Researcher: This site on D-ribose pyranase poses a mixed chemical problem: a binder has to cover loops carrying glycine, proline and other nonpolar residues while accommodating both positive and negative charges on the neighbouring strands. We start from a 91-residue minibinder.

Target: MKRRGILHPELSAHLARLGHTDTFVIGDCGLPIPPGVARVDLAVTLGVPGFAEVTDSILAEIEVEAAVIAAEAAGSPAGEVLRARFPGAASVAHEEFKQLTAQARFVVRTGETTPFSNVIVRCGVPF

Starting binder: SRARRRLLEEFERFVEETGEDPEELARSGFYFLLDNLESAGDDVSRIKRAYEEEGQPPLDAVLSLVDFVVDNAGEAAAQRLVSLFFIHLRN

Predicted complex (target, then binder):
């Protein structure tokens, strides 16, 4: 068993397989997951777990090179949560964001209900 | 059911407030809810067929999913499904 970090076995396995420049998504419970993209569904119920706590647990395990968020997040409480964690993230229209999720290795679905609580993460190198 | 009535009332309001095409909204929400129910192991294949093969309007298809949840998991579960529908439409 891991001494720290993520206890969820499927999430841990997906994170361990990530290479440099691979992408994955952390998203709210309303984000559609494209066909062919692996689904890591953590949603226990509406609101559980929250986006921020899942994101913080994942960021403790990986190096981030870049991130993409929806421009619409600025009009949502999600914007503050996202900016605090991904201050250099590129913004795109949410419809383009949804198209880009098709390129991800997997989507981590949270129970988050706040609109636009989604990020595409590109992996960096730890060295 | 109360969940069914809530969906109809809130959907009408959502369409009025956004000005978006109600048929496209209902279709998007239908497939999103279908994916969620199928992923949870529910057999909703007859509802999918009614929409895709038998010409059921998309809002009626959404209501059939709500009715399915009322019948199989109760009113509280159906209320959560209705909440999820609108969370998706706002996303």
């Amino acid at each position: 068993m891991k001494r720290r970090g993520i206890l969820h076995p499927e999430l841990s396995a997906h994170l361990a397989r990530l290479g440099h420049t691979d992408t994955f998504v952390i998203g709210d419970c309303g984000l559609p997951i494209p066909p062919g993209v692996a689904r890591v569904d953590l949603a226990v119920t509406l609101g559980v777990p929250g986006f921020a706590e899942v994101t913080d647990s994942i960021l403790a395990e990986i190096e981030v090179e870049a991130a993409v968020i929806a421009a619409e997040a600025a009009g949502s409480p999600a914007g503050e949560v996202l900016r605090a964690r991904f201050p250099g993230a590129a913004s795109v229209a949410h419809e383009e964001f949804k198209q880009l999720t098709a390129q991800a290795r997997f989507v981590v679905r949270t129970g988050e209900t706040t609109p636009f609580s989604n990020v595409i993460v590109r992996c960096g190198v730890p060295f | 059911s109360r969940a069914r009535r809530r969906l109809l009332e809130e959907f009408e309001r959502f369409v009025e407030e956004t000005g978006e095409d109600p048929e496209e909204l209902a279709r998007s929400g239908f497939y999103f809810l279908l994916d969620n129910l199928e992923s949870a192991g529910d057999d909703v294949s007859r509802i999918k067929r009614a929409y895709e093969e038998e010409g059921q309007p998309p809002l009626d298809a959404v209501l059939s999913l709500v009715d399915f949840v009322v019948d199989n998991a109760g009113e509280a579960a159906a209320q959560r499904l209705v909440s999820l529908f609108f969370i998706h439409l706002r996303n």

How do they meet?

Modeller: Every structure and binding outcome here is computed, and none is measured. On binder helix 2, F32 rests against the target's G30 and P32, while D35 and N36 reach its R39 and R109. On helix 5, L84, I87 and H88 cover the target's C29, G30, P32, L46 and T113. The binder ends in a loop at N91.

Researcher: The first trial is F32V, in binder helix 2. What happens?

Modeller: It ranks far worse than the start. The phenylalanine lies over the target's G30 and P32, and with valine the model finds no reliable pose. Glycine leaves its backbone exposed, a good seat for a flat ring, and valine is probably too short to cover it.

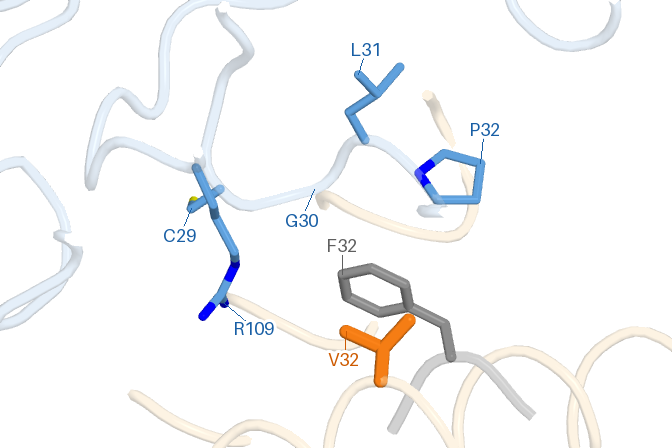
F32V near target C29, G30, L31, P32 and R109, with the old side chain gray, the new one orange and target residues blue. The close-ups each come from a single predicted structure, whose polar contacts are dashed; the description keeps to bonds found in a majority of the models.

Researcher: What about E38R, further along that helix?

Modeller: That underperforms in silico. The glutamate has no lasting contact with the target, but the arginine brings positive charge close to the target's R39. Repulsion is the likely cost, and the starting design stays.

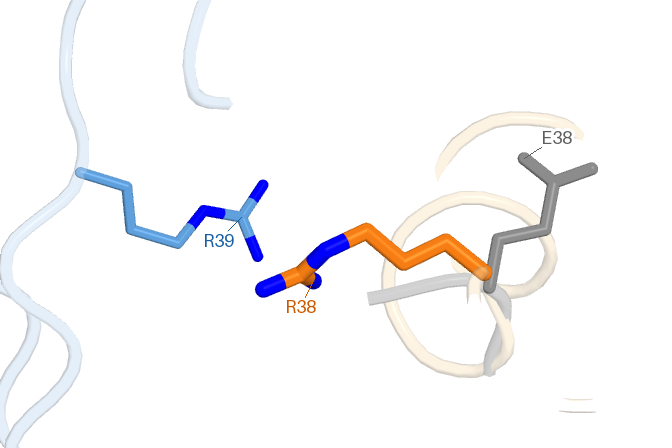
E38R beside target R39.

Researcher: And R80Y, I87L and R90M together, in helix 5?

Modeller: The combination is far inferior by the score, and its placement becomes uncertain. Originally, I87 sits against the target's C29 and T113, R80 grazes its T45 and L46, and R90 grazes its P115 and F116. Reshaping position 87 or removing the charges could matter, but this trial cannot separate them.

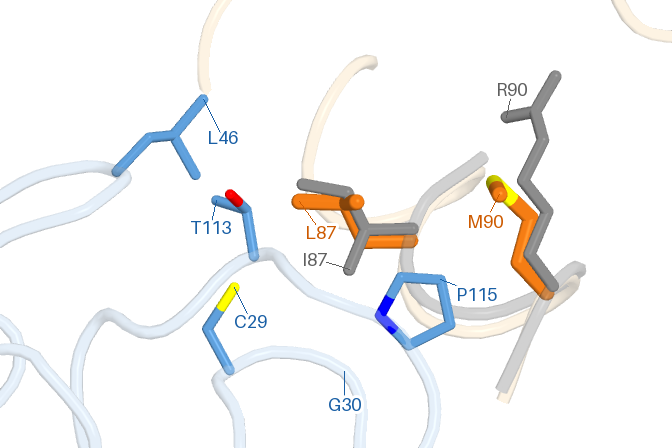
I87L and R90M with target C29, G30, L46, T113 and P115.

Researcher: How does N91S fare, at the binder's tip?

Modeller: It outperforms the start in silico and becomes the best design so far. Asparagine hydrogen-bonds to the target's D28, H94 and N118, whereas serine only brushes D28, H94 and F116. Yet binder F32 gains packing on the target's L31, and binder H88 on its G30. A smaller tip may let the rest settle more snugly, outweighing the lost hydrogen bonds.

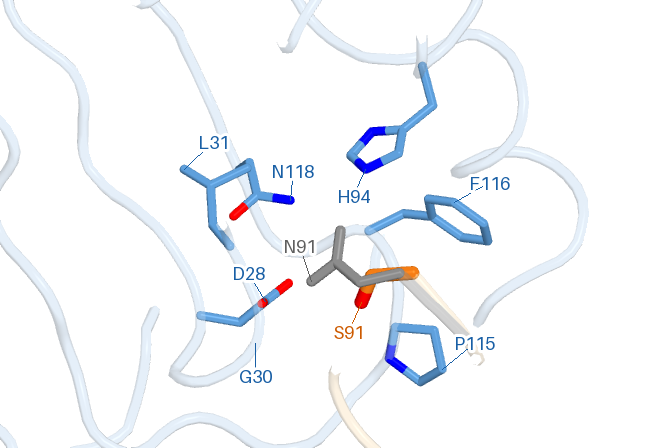
N91S among target D28, G30, L31, H94, P115, F116 and N118.

Researcher: What does S64D do in helix 4?

Modeller: It ranks about level with the best design so far and is not kept. Neither serine nor aspartate makes steady contact with the target, so the added charge has no evident partner there.

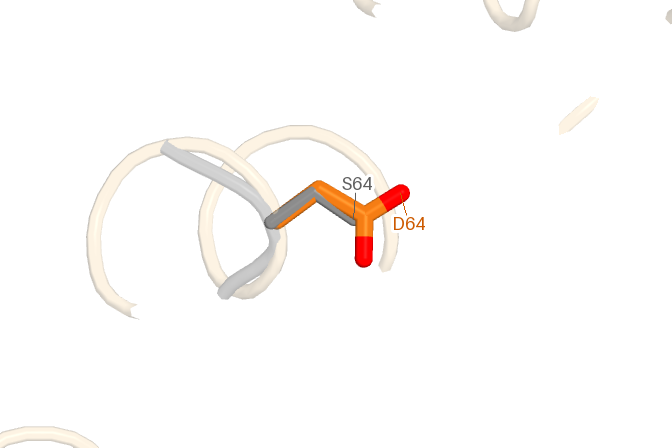
S64D, with no target residue near enough to be drawn.

Researcher: Suppose the binder takes F32T, D35V and L84V at once.

Modeller: Then it underperforms by a wide margin in silico, with no dependable pose. The mutations remove the ring on the target's G30, L31 and P32, take away the salt bridge to its R39, and shorten the side chain against its C29. Losing the ring might suffice, given F32V, but the blame cannot be apportioned.

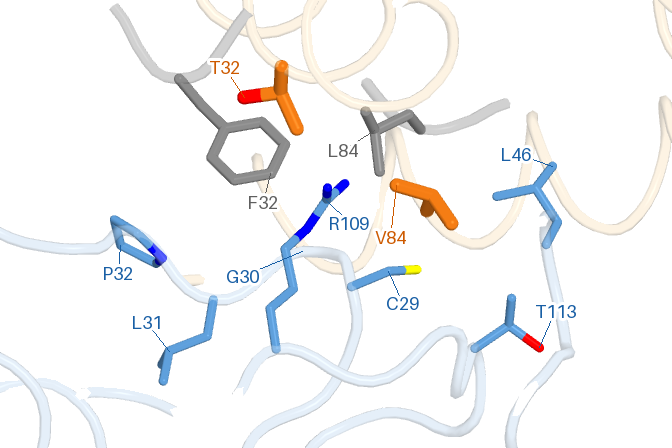
F32T and L84V with target C29, G30, L31, P32, L46, R109 and T113.

Researcher: What about S28E, in binder helix 2?

Modeller: The ranking hardly moves, so serine stays. It has no regular contact, and glutamate only skims the target's K98, without forming a salt bridge. Meanwhile, the packing of binder F32 on target L31 and of binder H88 on target G30 disappears, which suggests that those contacts alone do not explain the gain from N91S.

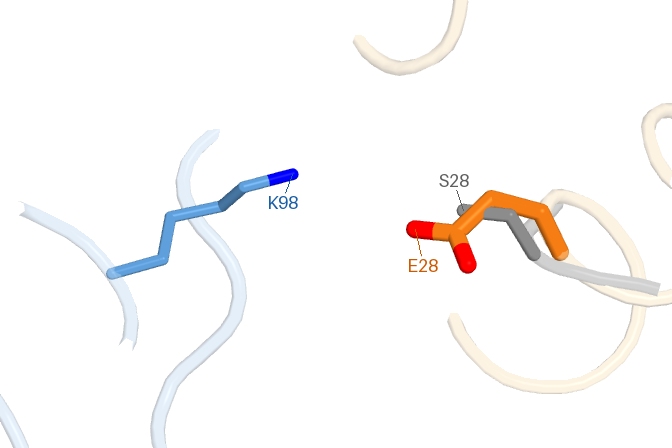
S28E near target K98.

Researcher: And N36D, on the same helix?

Modeller: It is superior by the score, and joins N91S in the best design so far. Asparagine hydrogen-bonds to the target's R109; aspartate, nearly the same shape but charged, forms salt bridges with both R109 and R39. It also lies near the target's negative D41, but attraction to the arginines apparently outweighs that.

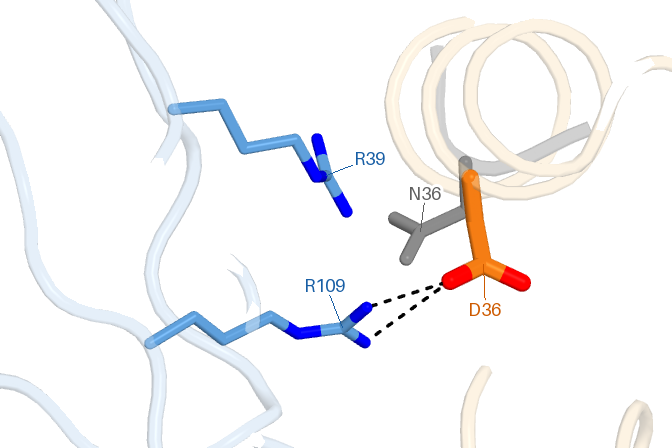
N36D with target R39 and R109.

Researcher: How does I87M compare, in helix 5?

Modeller: It ranks far worse. Isoleucine nestles against the target's C29, L46 and T113, while methionine keeps C29 and T113 but loses L46. That small difference hardly explains so large a drop. A long, flexible chain may suit this spot less well than a compact, branched one.

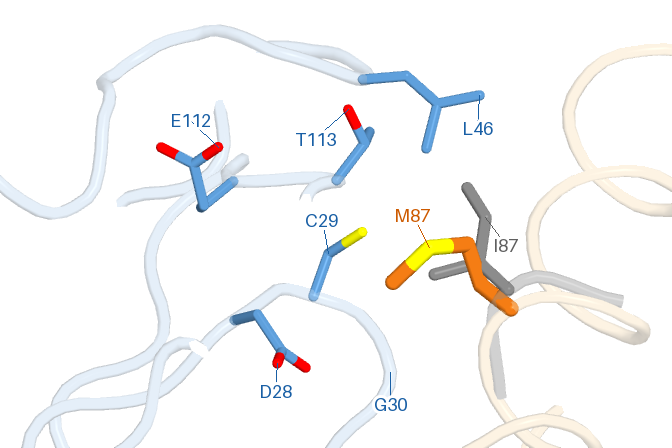
I87M among target D28, C29, G30, L46, E112 and T113.

Researcher: Back at binder position 32, what does F32W give?

Modeller: A design that is greatly inferior by the score. Where phenylalanine covers the target's G30, L31 and P32, tryptophan yields no trustworthy pose. Being aromatic is not sufficient, and the double ring may be too bulky for the space.

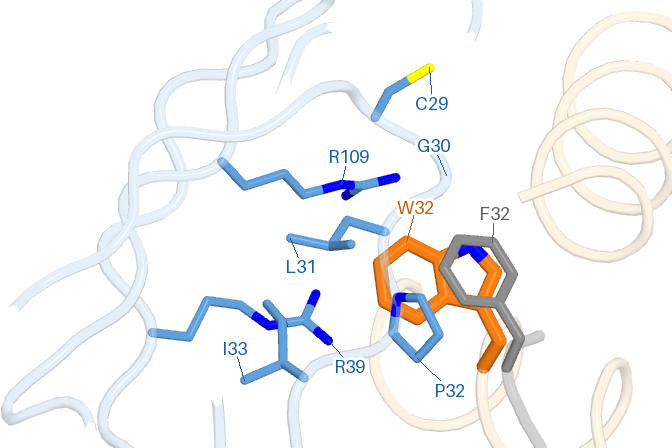
F32W with target C29, G30, L31, P32, I33, R39 and R109.

Researcher: And F32L?

Modeller: Leucine underperforms heavily in silico. It retains the target's P32 but lets go of G30 and L31, and the binder shifts. Binder D35 loses its salt bridge to target R39, and binder I87 comes away from target L46 and T113. The flat ring thus seems to help position both helices.

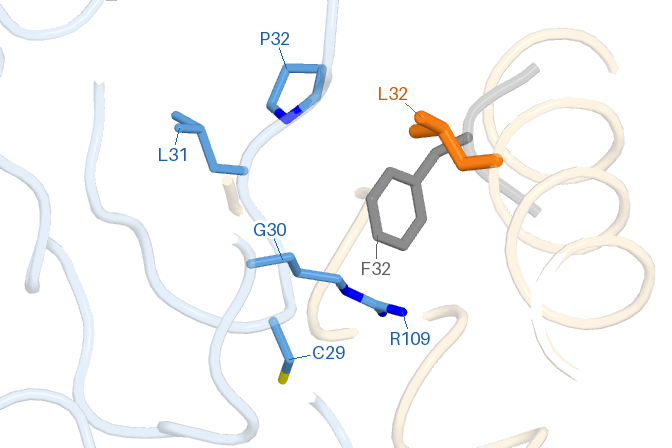
F32L with target C29, G30, L31, P32 and R109.

Researcher: What about F32H?

Modeller: Histidine also ranks far worse, and the model cannot place the binder with confidence. Its ring is flat but smaller and more polar than phenylalanine's, which presumably makes it a poor cover for the target's G30, L31 and P32.

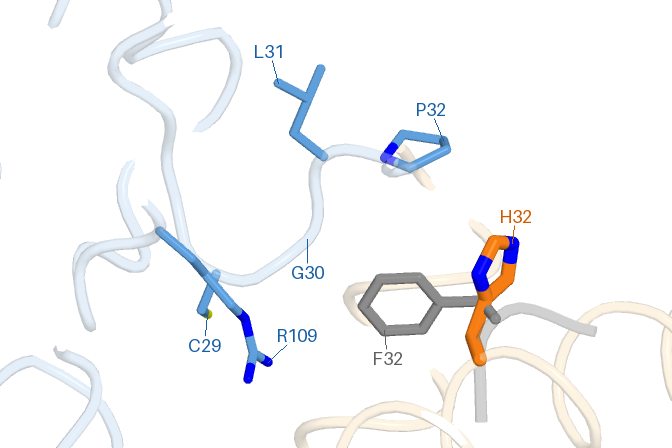
F32H near target C29, G30, L31, P32 and R109.

Researcher: What happens with I87V, in helix 5?

Modeller: It is roughly equal by the score, and isoleucine remains. Valine keeps the target's T113 and gives up C29 and L46, while binder L84 picks up L46. Valine and isoleucine both branch next to the backbone, unlike methionine, so shape may matter more here than any particular contact.

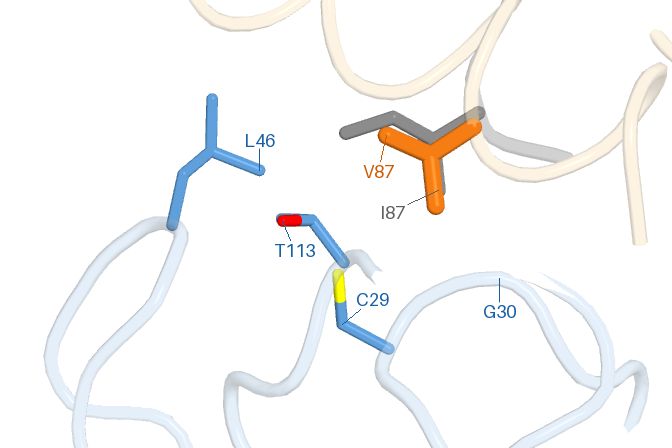
I87V with target C29, G30, L46 and T113.

Researcher: And S91L, at the tip?

Modeller: That ranks far below the best design so far. Serine lightly touches the target's D28, G30, H94, K98 and F116, whereas leucine presses on H94. The target's L46 also trades binder I87 for binder R80. Since serine is superior to asparagine as well, I infer that this largely polar corner favors a small residue.

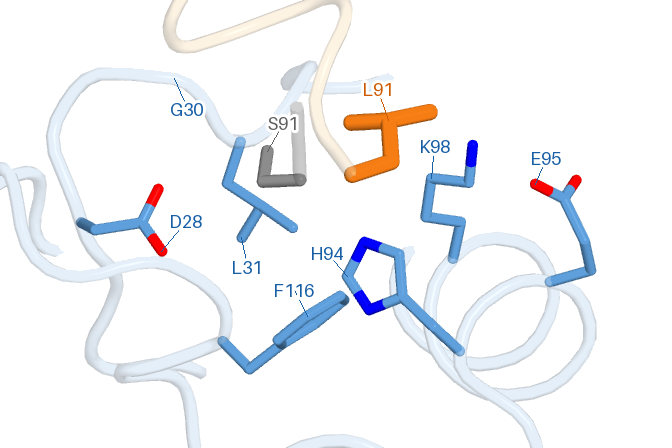
S91L among target D28, G30, L31, H94, E95, K98 and F116.

Researcher: What does R80Y do by itself, in helix 5?

Modeller: It is inferior by the score. Arginine only grazes the target's T45 and L46, and tyrosine settles against L46. A ring on a leucine looks chemically reasonable, so the contacts do not explain the decline.

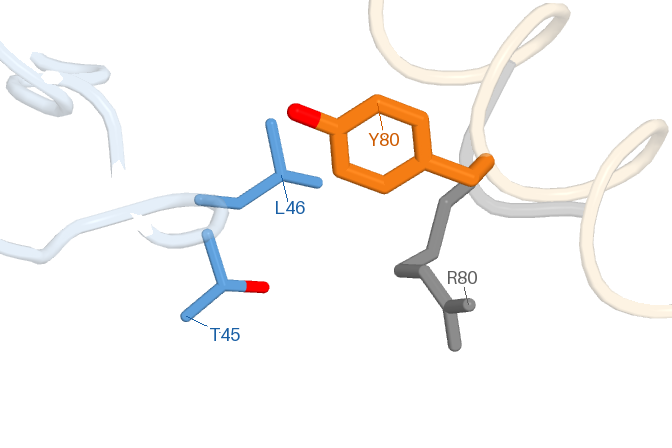
R80Y beside target T45 and L46.

Researcher: How about F32Y, which adds a hydroxyl to the binder's ring?

Modeller: It underperforms severely in silico. Tyrosine hydrogen-bonds to the target's R109 and C29 backbone and stays on G30, but loses L31 and P32. Elsewhere, binder H88 stops packing on target G30, binder L84 gains target L46, and binder D36 moves away from target D41. Satisfying the hydroxyl may pull the ring off its nonpolar seat.

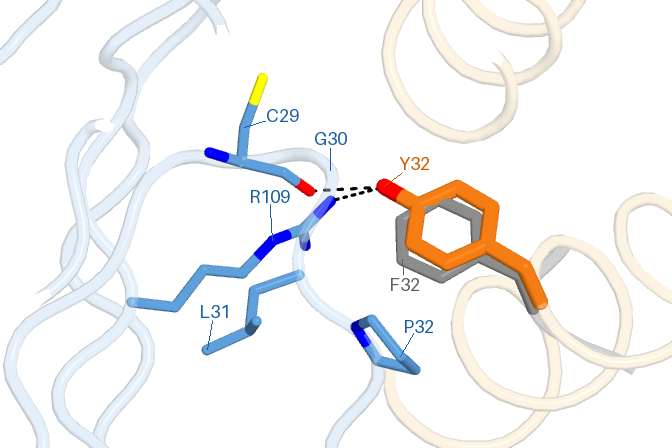
F32Y with target C29, G30, L31, P32 and R109.

Researcher: What comes of A40K in helix 2, together with R80N and H88Y in helix 5?

Modeller: The set ranks better, and all three mutations enter the best design so far. Alanine has no steady contact, while lysine comes near the target's like-charged R109. N80 rests on the target's L46, which arginine only brushes. Y88 stays on the target's P32 but gives up histidine's packing and backbone hydrogen bond at G30.

Binder S91 also gains packing on target F116, while D36 loses its bridge to target R39 and I87 leaves target L46. A broader ring against proline could help, but the contacts are mixed, and no single mutation can take the credit.

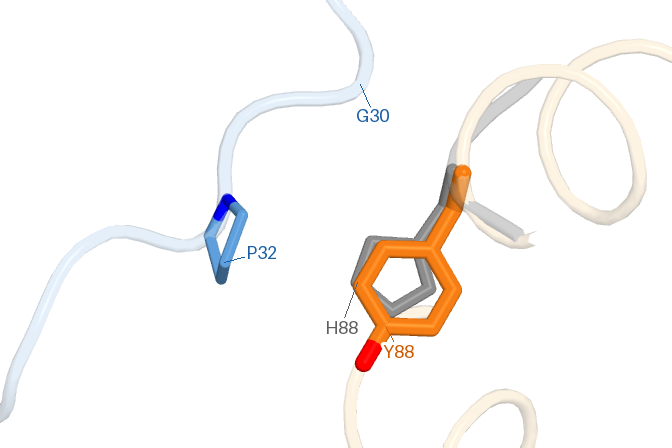
H88Y beside target G30 and P32.

Researcher: From that design, what does Y88E do?

Modeller: It is far inferior by the score, with no convincing pose. Tyrosine's ring lies against the target's P32. Glutamate offers a charge in place of that flat surface, probably a poor match for proline.

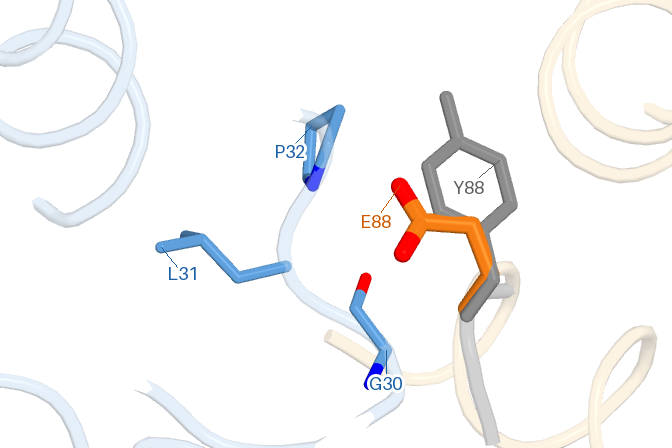
Y88E laid onto the earlier design's pose, with target G30, L31 and P32.

Researcher: And the uncharged Y88Q?

Modeller: Glutamine ranks far worse too. It loses the target's P32 and barely reaches G30, and binder S91 no longer packs on target F116. Charge alone is therefore unlikely to explain the glutamate result; the missing ring is common to both.

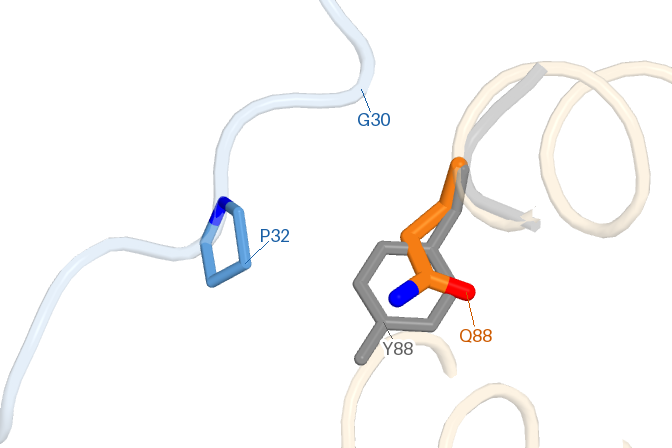
Y88Q near target G30 and P32.

Researcher: Which design comes out on top?

Modeller: The one carrying N36D, A40K, R80N, H88Y and N91S. It ranks far better than the start, and its interface is predicted with confidence.

Final binder: SRARRRLLEEFERFVEETGEDPEELARSGFYFLLDDLESKGDDVSRIKRAYEEEGQPPLDAVLSLVDFVVDNAGEAAAQNLVSLFFIYLRS

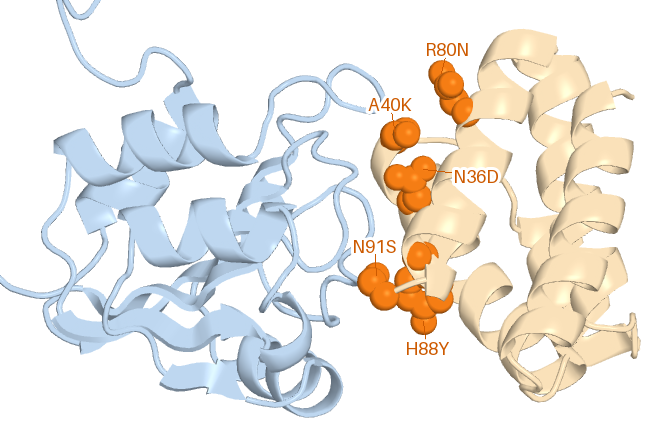
The whole final complex, with the target pale blue, the binder pale orange and side chains that differ from the start as orange spheres.

Researcher: So what does this target want from a binder?

Modeller: The predictions favor rings against the target's G30–P32 loop. Binder position 32 is the most exacting: phenylalanine is far superior to every smaller, larger or more polar replacement tried. Position 88 favors a ring on the target's P32, with tyrosine well ahead of glutamate or glutamine. Beside it, L84 covers the target's C29, and position 87 favors a compact, branched isoleucine or valine against its T113, rather than methionine.

The target's arginines appear to want acidic partners, with binder D35 meeting R39 and binder D36 meeting R109, although D35 is never tested alone. At binder position 91, the predictions favor a small serine. N80 and K40 belong to the top design, but their individual worth is unknown.

The things to avoid are arginine at binder position 38, tyrosine at 80, bulk at 91, and trading the phenylalanine's fit for extra hydrogen bonds.